How can a small protein hold on to a surface that is partly greasy and partly charged? This site on a hexosyltransferase from Ixodes combines nonpolar side chains, which favor burial, with basic residues and a strand edge, which need water or polar partners. The binder is a 94-residue minibinder. All structures and outcomes here are model predictions, untested in the laboratory.

Target sequence: MFFIHSAAGHQVHRKVIRQFVGNAALSTAHDWTTVFFVGISKNRTASRAVQDEATKYGDVVILPYEDTYRNLTYKFVYGMKWTLEFCPSVKYIVKFDDDMVANLVRVVRYLRRLRASPGSEIHCYVWNRKTVHRETESPWYLPSDVYPRDTFPDYCSGRAIFFKSEALRRLYSASFCLPFHGIDDVYVTGDAALWAKDHWSGKGELTIAMLRCI

Starting binder: MIFFEPYEDEDGLKLRVRDEDGKSADFMLFFDEDGDPFLFGIIEVSPEALELLEALMDLYDSIKDPELKRRLAEAYARGDVEEFARLLREYLRR

Backbone model:
């Protein structure tokens, strides 16, 4: 399953992605589903356009939250919930941002590697030792009384994340055991993965593996 | 004719693709362990970017030498714009 984060106004982005990964012929040939997860837009023109697009293509899921940059964690968590509820047979999740395109032949080859790895292993471009933003002007601001650590755990770049349904279920469950914050890739792949590791010690802990070989 | 122009900014190495008609798009490349690009970040998404991305994908599909792929990927990963450009221009002159 391709799990695509998209903003309500990004119709051109979704069009481009449909030509590479969301193409119906390619989806049938490889038995793939592509889903665009979009929040609710305050702009009535954008909101109507997304509803018309969802009706026309059947690959857009409008999630029950306001589509803002600070609400990206809701997009990720609600998207995981939707996937678990409506796609229970999914084995592989490939999460992209809507400015990412994949070479499908290479993705199929990478999924064979993912098949051989532990179901608790999350593959991505890893960020490590990133400092928490304490500037109130920062779009990434987290106050110390909300997030006491001075550095983030290792976490995935949100651009591209490859994982299996076991990791999806565990990340979703762990996401309810944490103080909420709006930095989605840190929240889901950093904080939730770390929580599961600490509370799942010695029994297939969630781990992050570097996507690139260089 | 398609032109490939690597450059570096604060977010790392970028690859600009241009045609003879002045269409242009900029990309980030993400490589697998064999040195093949399997993910592409589009800096500014547009319909023109789609055509130019297809040309970029066709270029990389034409490269059969595993050592050239490895050297391109390594130069890209370390932000060595000059080495990446040199290797790519040398290949295109074949």
């Amino acid at each position: 399953m391709f799990f695509i984060h998209s903003a309500a106004g990004h119709q051109v982005h979704r069009k481009v992605i449909r030509q590479f990964v969301g193409n119906a012929a390619l989806s049938t040939a490889h038995d793939w589903t592509t889903v665009f997860f979009v929040g609710i837009s305050k702009n009535r023109t954008a909101s109507r356009a997304v509803q018309d697009e969802a009706t026309k293509y059947g690959d857009v899921v409008i999630l029950p939250y306001e589509d803002t940059y600070r609400n990206l964690t809701y997009k990720f968590v609600y998207g995981m919930k939707w996937t678990l509820e409506f796609c229970p047979s999914v084995k592989y999740i490939v999460k992209f941002d809507d400015d990412m395109v994949a070479n499908l032949v290479r993705v199929v080859r990478y999924l064979r590697r993912l098949r051989a790895s532990p179901g608790s292993e999350i593959h991505c471009y890893v960020w490590n030792r990133k400092t928490v933003h304490r500037e109130t002007e920062s779009p990434w601001y987290l106050p110390s009384d909300v997030y006491p650590r001075d550095t983030f755990p290792d976490y995935c770049s949100g651009r591209a994340i490859f994982f299996k349904s076991e990791a999806l279920r565990r990340l979703y469950s762990a996401s309810f055991c944490l103080p909420f914050h709006g930095i989605d890739d840190v929240y889901v792949t950093g904080d939730a993965a770390l929580w599961a590791k600490d509370h799942w010690s010695g029994k297939g802990e969630l781990t992050i593996a570097m996507l690139r070989c260089i | 004719m398609i032109f490939f122009e690597p450059y570096e900014d604060e977010d790392g190495l970028k690859l600009r693709v241009r045609d003879e008609d002045g269409k242009s798009a900029d990309f980030m490349l993400f490589f697998d362990e064999d040195g093949d690009p399997f993910l592409f970040g589009i800096i500014e998404v547009s319909p023109e970017a789609l055509e130019l991305l297809e040309a970029l994908m066709d270029l990389y599909d034409s490269i059969k030498d595993p050592e050239l792929k490895r050297r391109l990927a390594e130069a890209y990963a370390r932000g060595d714009v000059e080495e990446f450009a040199r290797l790519l221009r040398e290949y295109l002159r074949r």

The binder's fourth strand pairs with the target's backbone at Asp99, Val101 and Asn103. Its first helix covers target Phe20, and an acidic loop faces target Arg106, Arg109 and Arg113. Each trial mutates the baseline, the best binder so far.

## Trial 1: Positions 40, 53 and 70

Problem: What happens with methionine in place of Phe40, glutamate in place of Leu53 and leucine in place of Arg70?

Solution: Predicted affinity falls sharply. Met40 keeps the strand's backbone hydrogen bond to target Val101, but Glu53, in the first helix, loses leucine's packing against target Phe20 and Val101. Position 70 makes no steady contact either way. A charge beside this nonpolar patch may be costly, though methionine could share the blame.

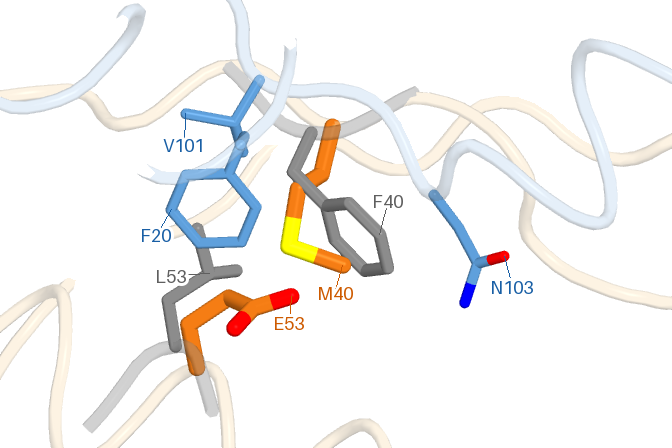
Methionine in place of Phe40 and glutamate in place of Leu53 near target Phe20 and Val101, with old side chains gray, new ones orange and target residues blue. These views use one predicted model apiece and draw its polar contacts as dashes; only those that persist from model to model count as bonds in the text.

## Trial 2: Positions 36 and 42

Problem: How does the binder fare with serine in place of Asp36 and glutamate in place of Ile42?

Solution: Predicted binding is weaker. Loop residue Ser36 hydrogen-bonds to target Arg106 where aspartate formed a salt bridge. On the pairing strand, Glu42 gains a salt bridge with target Arg159 but gives up packing on target Val101, and binder Leu50 and Leu53 leave target Phe20. The new ion pair apparently cannot repay these losses.

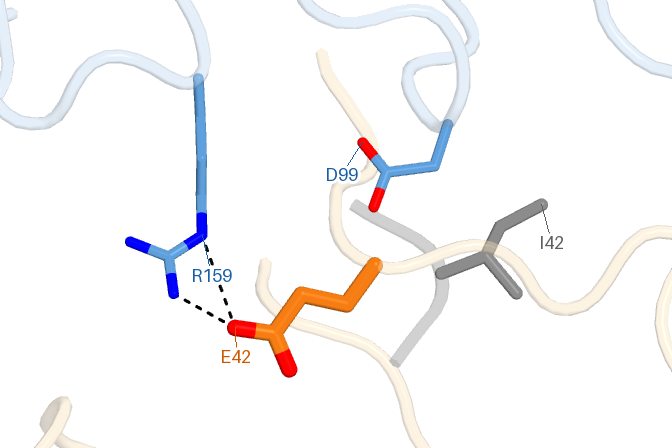
Glutamate in place of Ile42 near target Asp99 and Arg159, with the old binder laid onto the new pose.

## Trial 3: Positions 28 and 40

Problem: What follows from isoleucine in place of Met28 and serine in place of Phe40?

Solution: Predicted affinity drops steeply, and the binder has no reliable placement. In the baseline, Met28 on the third strand rests against target Arg159, and Phe40 pairs with target Val101. Serine could still make that backbone bond, so lost bulk is a plausible cause, though neither mutation is tested alone.

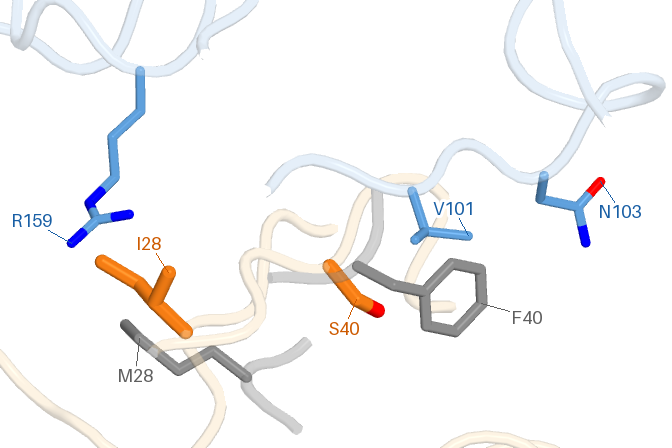
Serine in place of Phe40 and isoleucine in place of Met28, with target Val101, Asn103 and Arg159.

## Trial 4: Positions 39 and 69

Problem: What is the effect of alanine in place of Leu39 and aspartate in place of Lys69?

Solution: The pair is computed to be highly unfavorable, leaving the pose uncertain. Aspartate should relieve the repulsion between Lys69, in the second helix, and target Arg106. However, Leu39 reaches from the pairing strand to target Phe96, Ala102 and Phe162, and a methyl group probably leaves that hollow underfilled.

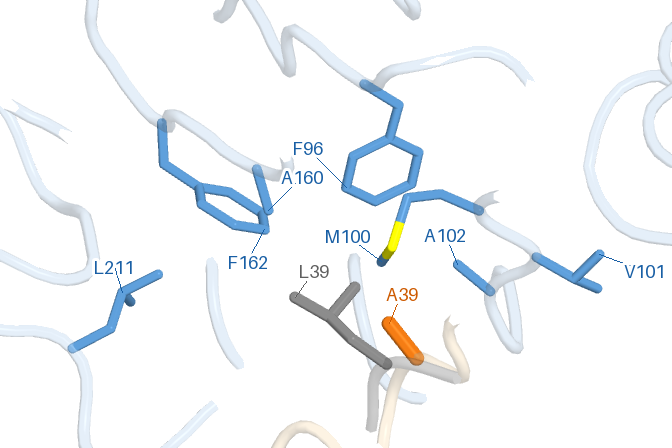
Alanine in place of Leu39 among target residues including Phe96, Ala102 and Phe162.

## Trial 5: Positions 40 and 50

Problem: What comes of lysine in place of Phe40 and arginine in place of Leu50?

Solution: The binder is predicted to bind much worse, with no dependable docking arrangement. Phe40 lies opposite target Val101, and Leu50 in the first helix touches target Phe20. Both replacements bring charge to nonpolar surroundings, where shedding water is likely to be expensive.

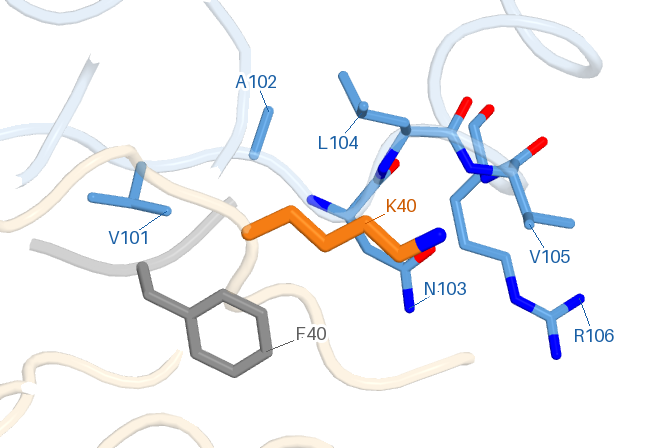
Lysine in place of Phe40 near target Val101, Ala102 and Asn103, with the variant laid onto the earlier pose.

## Trial 6: Positions 45 and 73

Problem: Where does aspartate in place of Val45, with valine in place of Ala73, leave the design?

Solution: Predicted affinity decreases. Loop residue Val45 nestles among target Val12, His13, Val16 and Asp99, whereas aspartate holds only His13, adding a hydrogen bond to it. In the second helix, position 73 shifts from target Ile214 to Cys213. An acid probably suits neither the target's valines nor its Asp99.

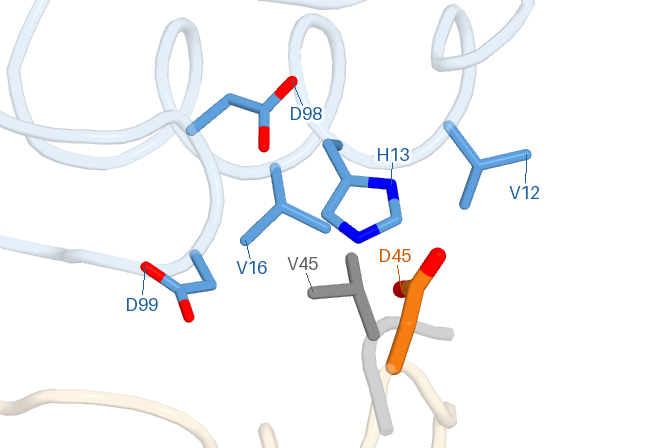
Aspartate in place of Val45 beside target Val12, His13, Val16 and Asp99.

## Trial 7: Positions 36 and 45

Problem: What about glycine in place of Asp36 and glutamate in place of Val45?

Solution: Predicted binding is far weaker, and no pose can be trusted. Glycine cannot form the salt bridge to target Arg106, while glutamate again brings an acid toward target Val12, Val16 and Asp99. Either change could be responsible.

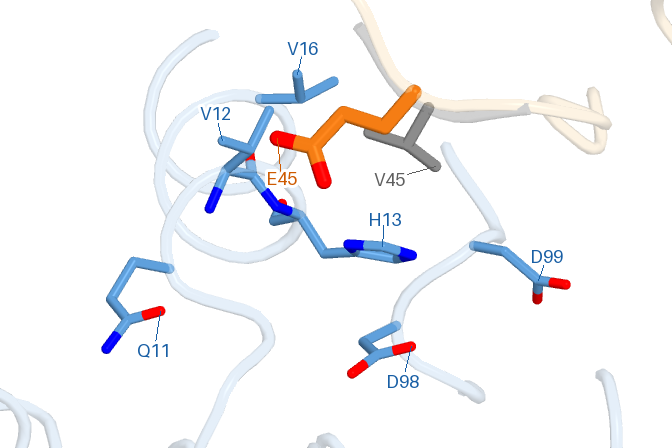
Glutamate in place of Val45 near target Val12, His13, Val16 and Asp99, with the variant laid onto the earlier pose.

## Trial 8: Positions 32, 42 and 47

Problem: How do glutamate in place of Asp32 and tyrosines in place of Ile42 and Pro47 perform?

Solution: Predicted affinity falls a long way. Loop residue Glu32 switches its salt bridge from target Arg109 to Arg106. Tyr42 keeps target Val101 and adds Val16, while Tyr47 in the first helix reaches target Lys15. Binder Val45 loses target Val12, but the contacts do not explain so large a decline.

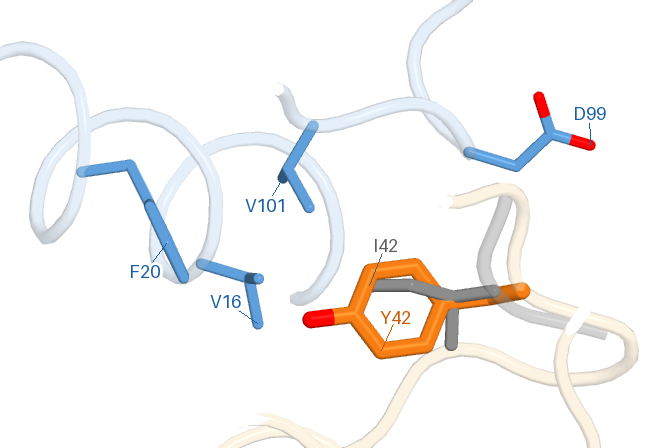
Tyrosine in place of Ile42 with target Val16, Phe20, Asp99 and Val101.

## Trial 9: Positions 38 and 46

Problem: What results from leucine in place of Phe38 and arginine in place of Ser46?

Solution: Predicted affinity rises, and this variant becomes the baseline. Leu38 preserves the strand's backbone bond to target Asn103 and its packing on target Arg106 and Phe162, trading Tyr110 for Val107. Loop position 46 only grazes target Val12 and Val16, before and after. Leucine may fit more comfortably than a rigid ring, but the gain belongs to the pair.

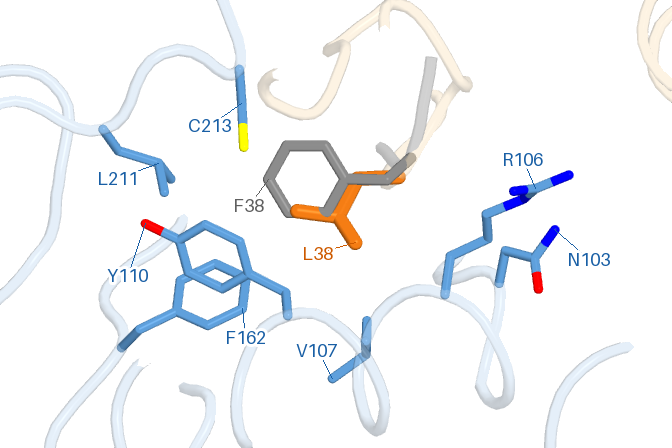
Leucine in place of Phe38 near target Asn103, Arg106, Val107, Tyr110 and Phe162.

## Trial 10: Positions 31 and 40

Problem: What do isoleucine in place of Phe31 and tyrosine in place of Phe40 bring?

Solution: The combination is computed to be unfavorable. Position 31, on the third strand, has little contact with the target's C-terminal end either way. Tyr40 still pairs with target Val101, yet binder contacts with target Val12, Val16 and Phe20 thin out. The added hydroxyl may disturb neighboring packing.

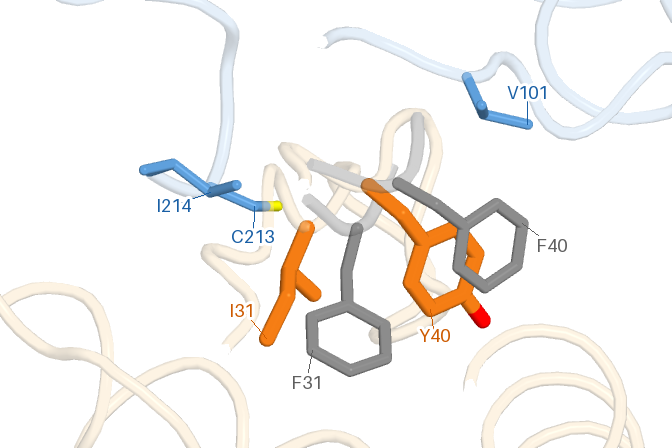
Tyrosine in place of Phe40 and isoleucine in place of Phe31, with target Val101, Cys213 and Ile214.

## Trial 11: Positions 18, 28 and 45

Problem: What happens with phenylalanine in place of Arg18, isoleucine in place of Met28 and aspartate in place of Val45?

Solution: Predicted affinity decreases greatly. Position 18, on the second strand, stays clear of the target, and Ile28 only brushes target Arg159. Asp45 again exchanges broad packing for a hydrogen bond to target His13, adding to the suspicion that acids fit poorly here.

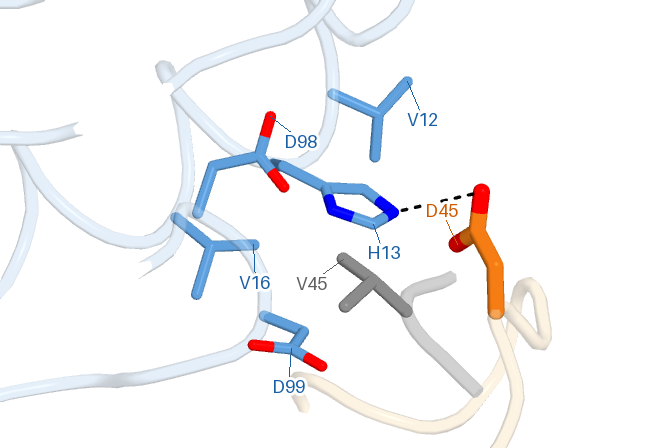
Aspartate in place of Val45 among target Val12, His13, Val16 and Asp99.

## Trial 12: Positions 53 and 77

Problem: How does the design respond to alanine in place of Leu53 and glutamate in place of Ala77?

Solution: Predicted binding is stronger, so both mutations enter the baseline. Glu77 keeps alanine's packing on target Ile214 and adds a hydrogen bond to its backbone. Binder Phe31 and Asp32 gain hydrogen bonds to target Tyr125 and Arg212, respectively. These additions may outweigh the retreat of Ala53, Glu54 and Met57 from target Phe20.

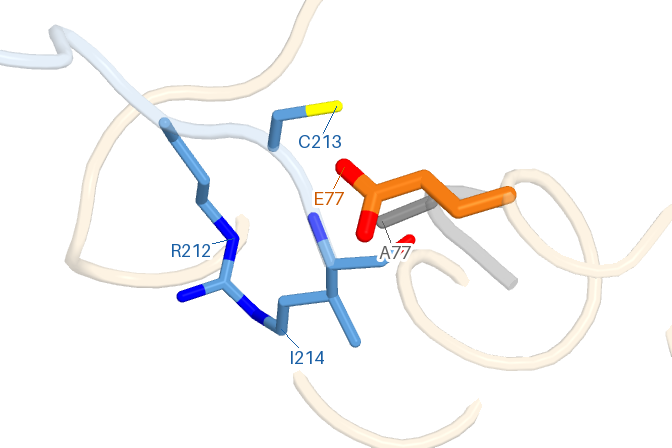
Glutamate in place of Ala77 beside target Arg212, Cys213 and Ile214.

## Trial 13: Positions 40 and 77

Problem: What is the effect of isoleucine in place of Phe40 and alanine in place of Glu77?

Solution: This variant is predicted to bind far worse. Ile40 keeps the backbone bond but loses the packing that phenylalanine makes on target Val101 and Ala102 in this baseline. Ala77 cannot supply glutamate's hydrogen bond to target Ile214, and the bonds to target Tyr125 and Arg212 also vanish. Hydrophobicity alone may not suffice at position 40.

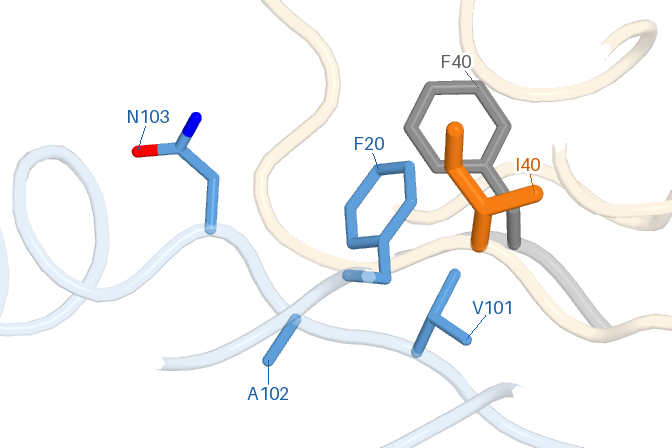
Isoleucine in place of Phe40 near target Phe20, Val101, Ala102 and Asn103.

## Trial 14: Positions 47, 50 and 77

Problem: What follows from glutamate in place of Pro47, alanine in place of Leu50 and alanine in place of Glu77?

Solution: Predicted affinity is essentially unchanged, and the baseline stays. Glu47 trades proline's contact with target Val12 for a salt bridge to target Lys15. Ala50 keeps target Phe20 and touches Val16 instead of Gln19. Ala77 forfeits the hydrogen bond to target Ile214, so gains and losses may cancel.

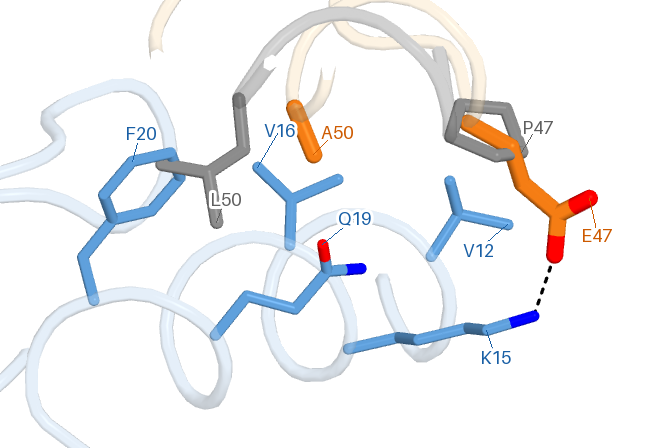
Alanine in place of Leu50 and glutamate in place of Pro47, with target Val12, Lys15, Val16, Gln19 and Phe20.

## Trial 15: Positions 47, 50 and 53

Problem: What about glutamate in place of Pro47, alanine in place of Leu50 and leucine in place of Ala53?

Solution: Predicted affinity increases, and all three are carried forward. Glu47 again pairs with target Lys15, and Ala50 touches target Phe20. Restored Leu53 covers target Phe20 and Val101, and binder Glu54 and Met57 return to Phe20, although the bonds to target Tyr125 and Arg212 disappear. The advantage over trial 14 could come from Leu53, the retained Glu77 or both.

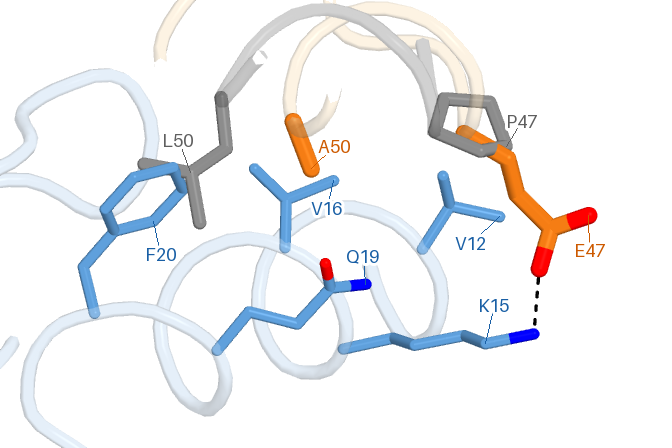
Alanine in place of Leu50 and glutamate in place of Pro47 facing target Val12, Lys15, Val16, Gln19 and Phe20.

## Trial 16: Positions 31 and 37

Problem: How do leucine in place of Phe31 and methionine in place of Pro37 fare?

Solution: Predicted affinity falls. Leu31 loses the backbone hydrogen bond that Phe31 now makes to target Cys213, while Met37 keeps the loop's bond to target Asn103. The ring may help position its strand, or proline may stiffen the loop.

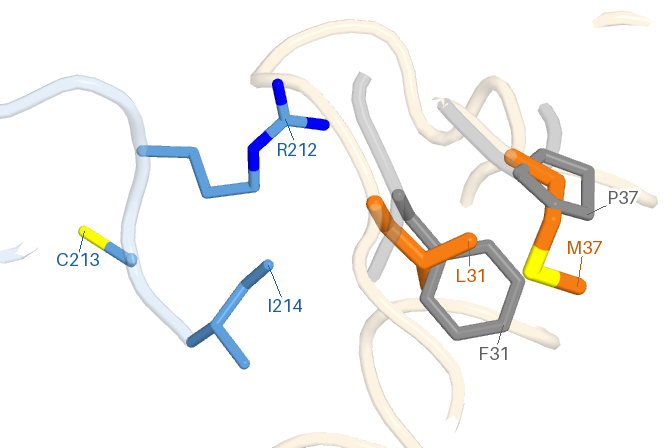
Leucine in place of Phe31 and methionine in place of Pro37 near target Arg212, Cys213 and Ile214.

## What this target asks of a binder

The best design comes from trial 15 and is predicted to bind far better than the start. It carries Leu38, Arg46, Glu47, Ala50 and Glu77.

Final binder: MIFFEPYEDEDGLKLRVRDEDGKSADFMLFFDEDGDPLLFGIIEVREEAAELLEALMDLYDSIKDPELKRRLAEAYERGDVEEFARLLREYLRR

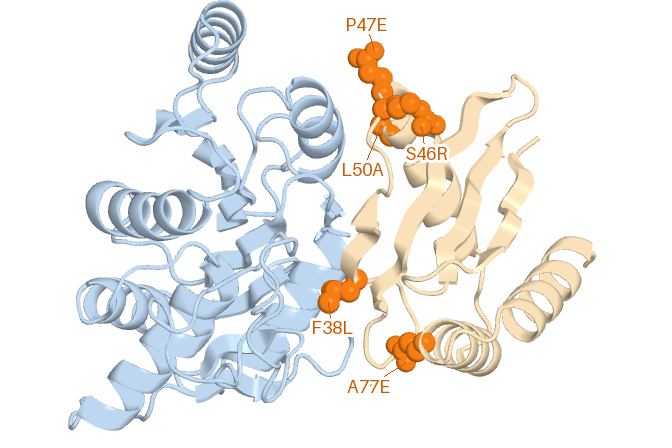
The final complex, with the target pale blue, the binder pale orange and side chains that differ from the start as orange spheres.

The predictions favor a binder strand paired with target Asp99, Val101 and Asn103 and lined with nonpolar side chains: Leu38, Leu39, Phe40 and Ile42. Every variant replacing Phe40 loses predicted affinity, though each carries other mutations too. Binder Val45 suits the patch around target Val12 and Val16, while Ala50, Leu53 and Met57 cover target Phe20, and Phe31 pairs with target Cys213.

Acids are favored at the rim, with binder Glu47 meeting target Lys15, Asp36 meeting target Arg106, and Glu33 and Asp34 meeting target Arg113. Binder Glu77 shows no steady contact in the final model, so its role is uncertain. The predictions argue against charges at binder positions 40, 42, 45 and 53, against shrinking Leu39, and against giving up central packing for a new polar contact.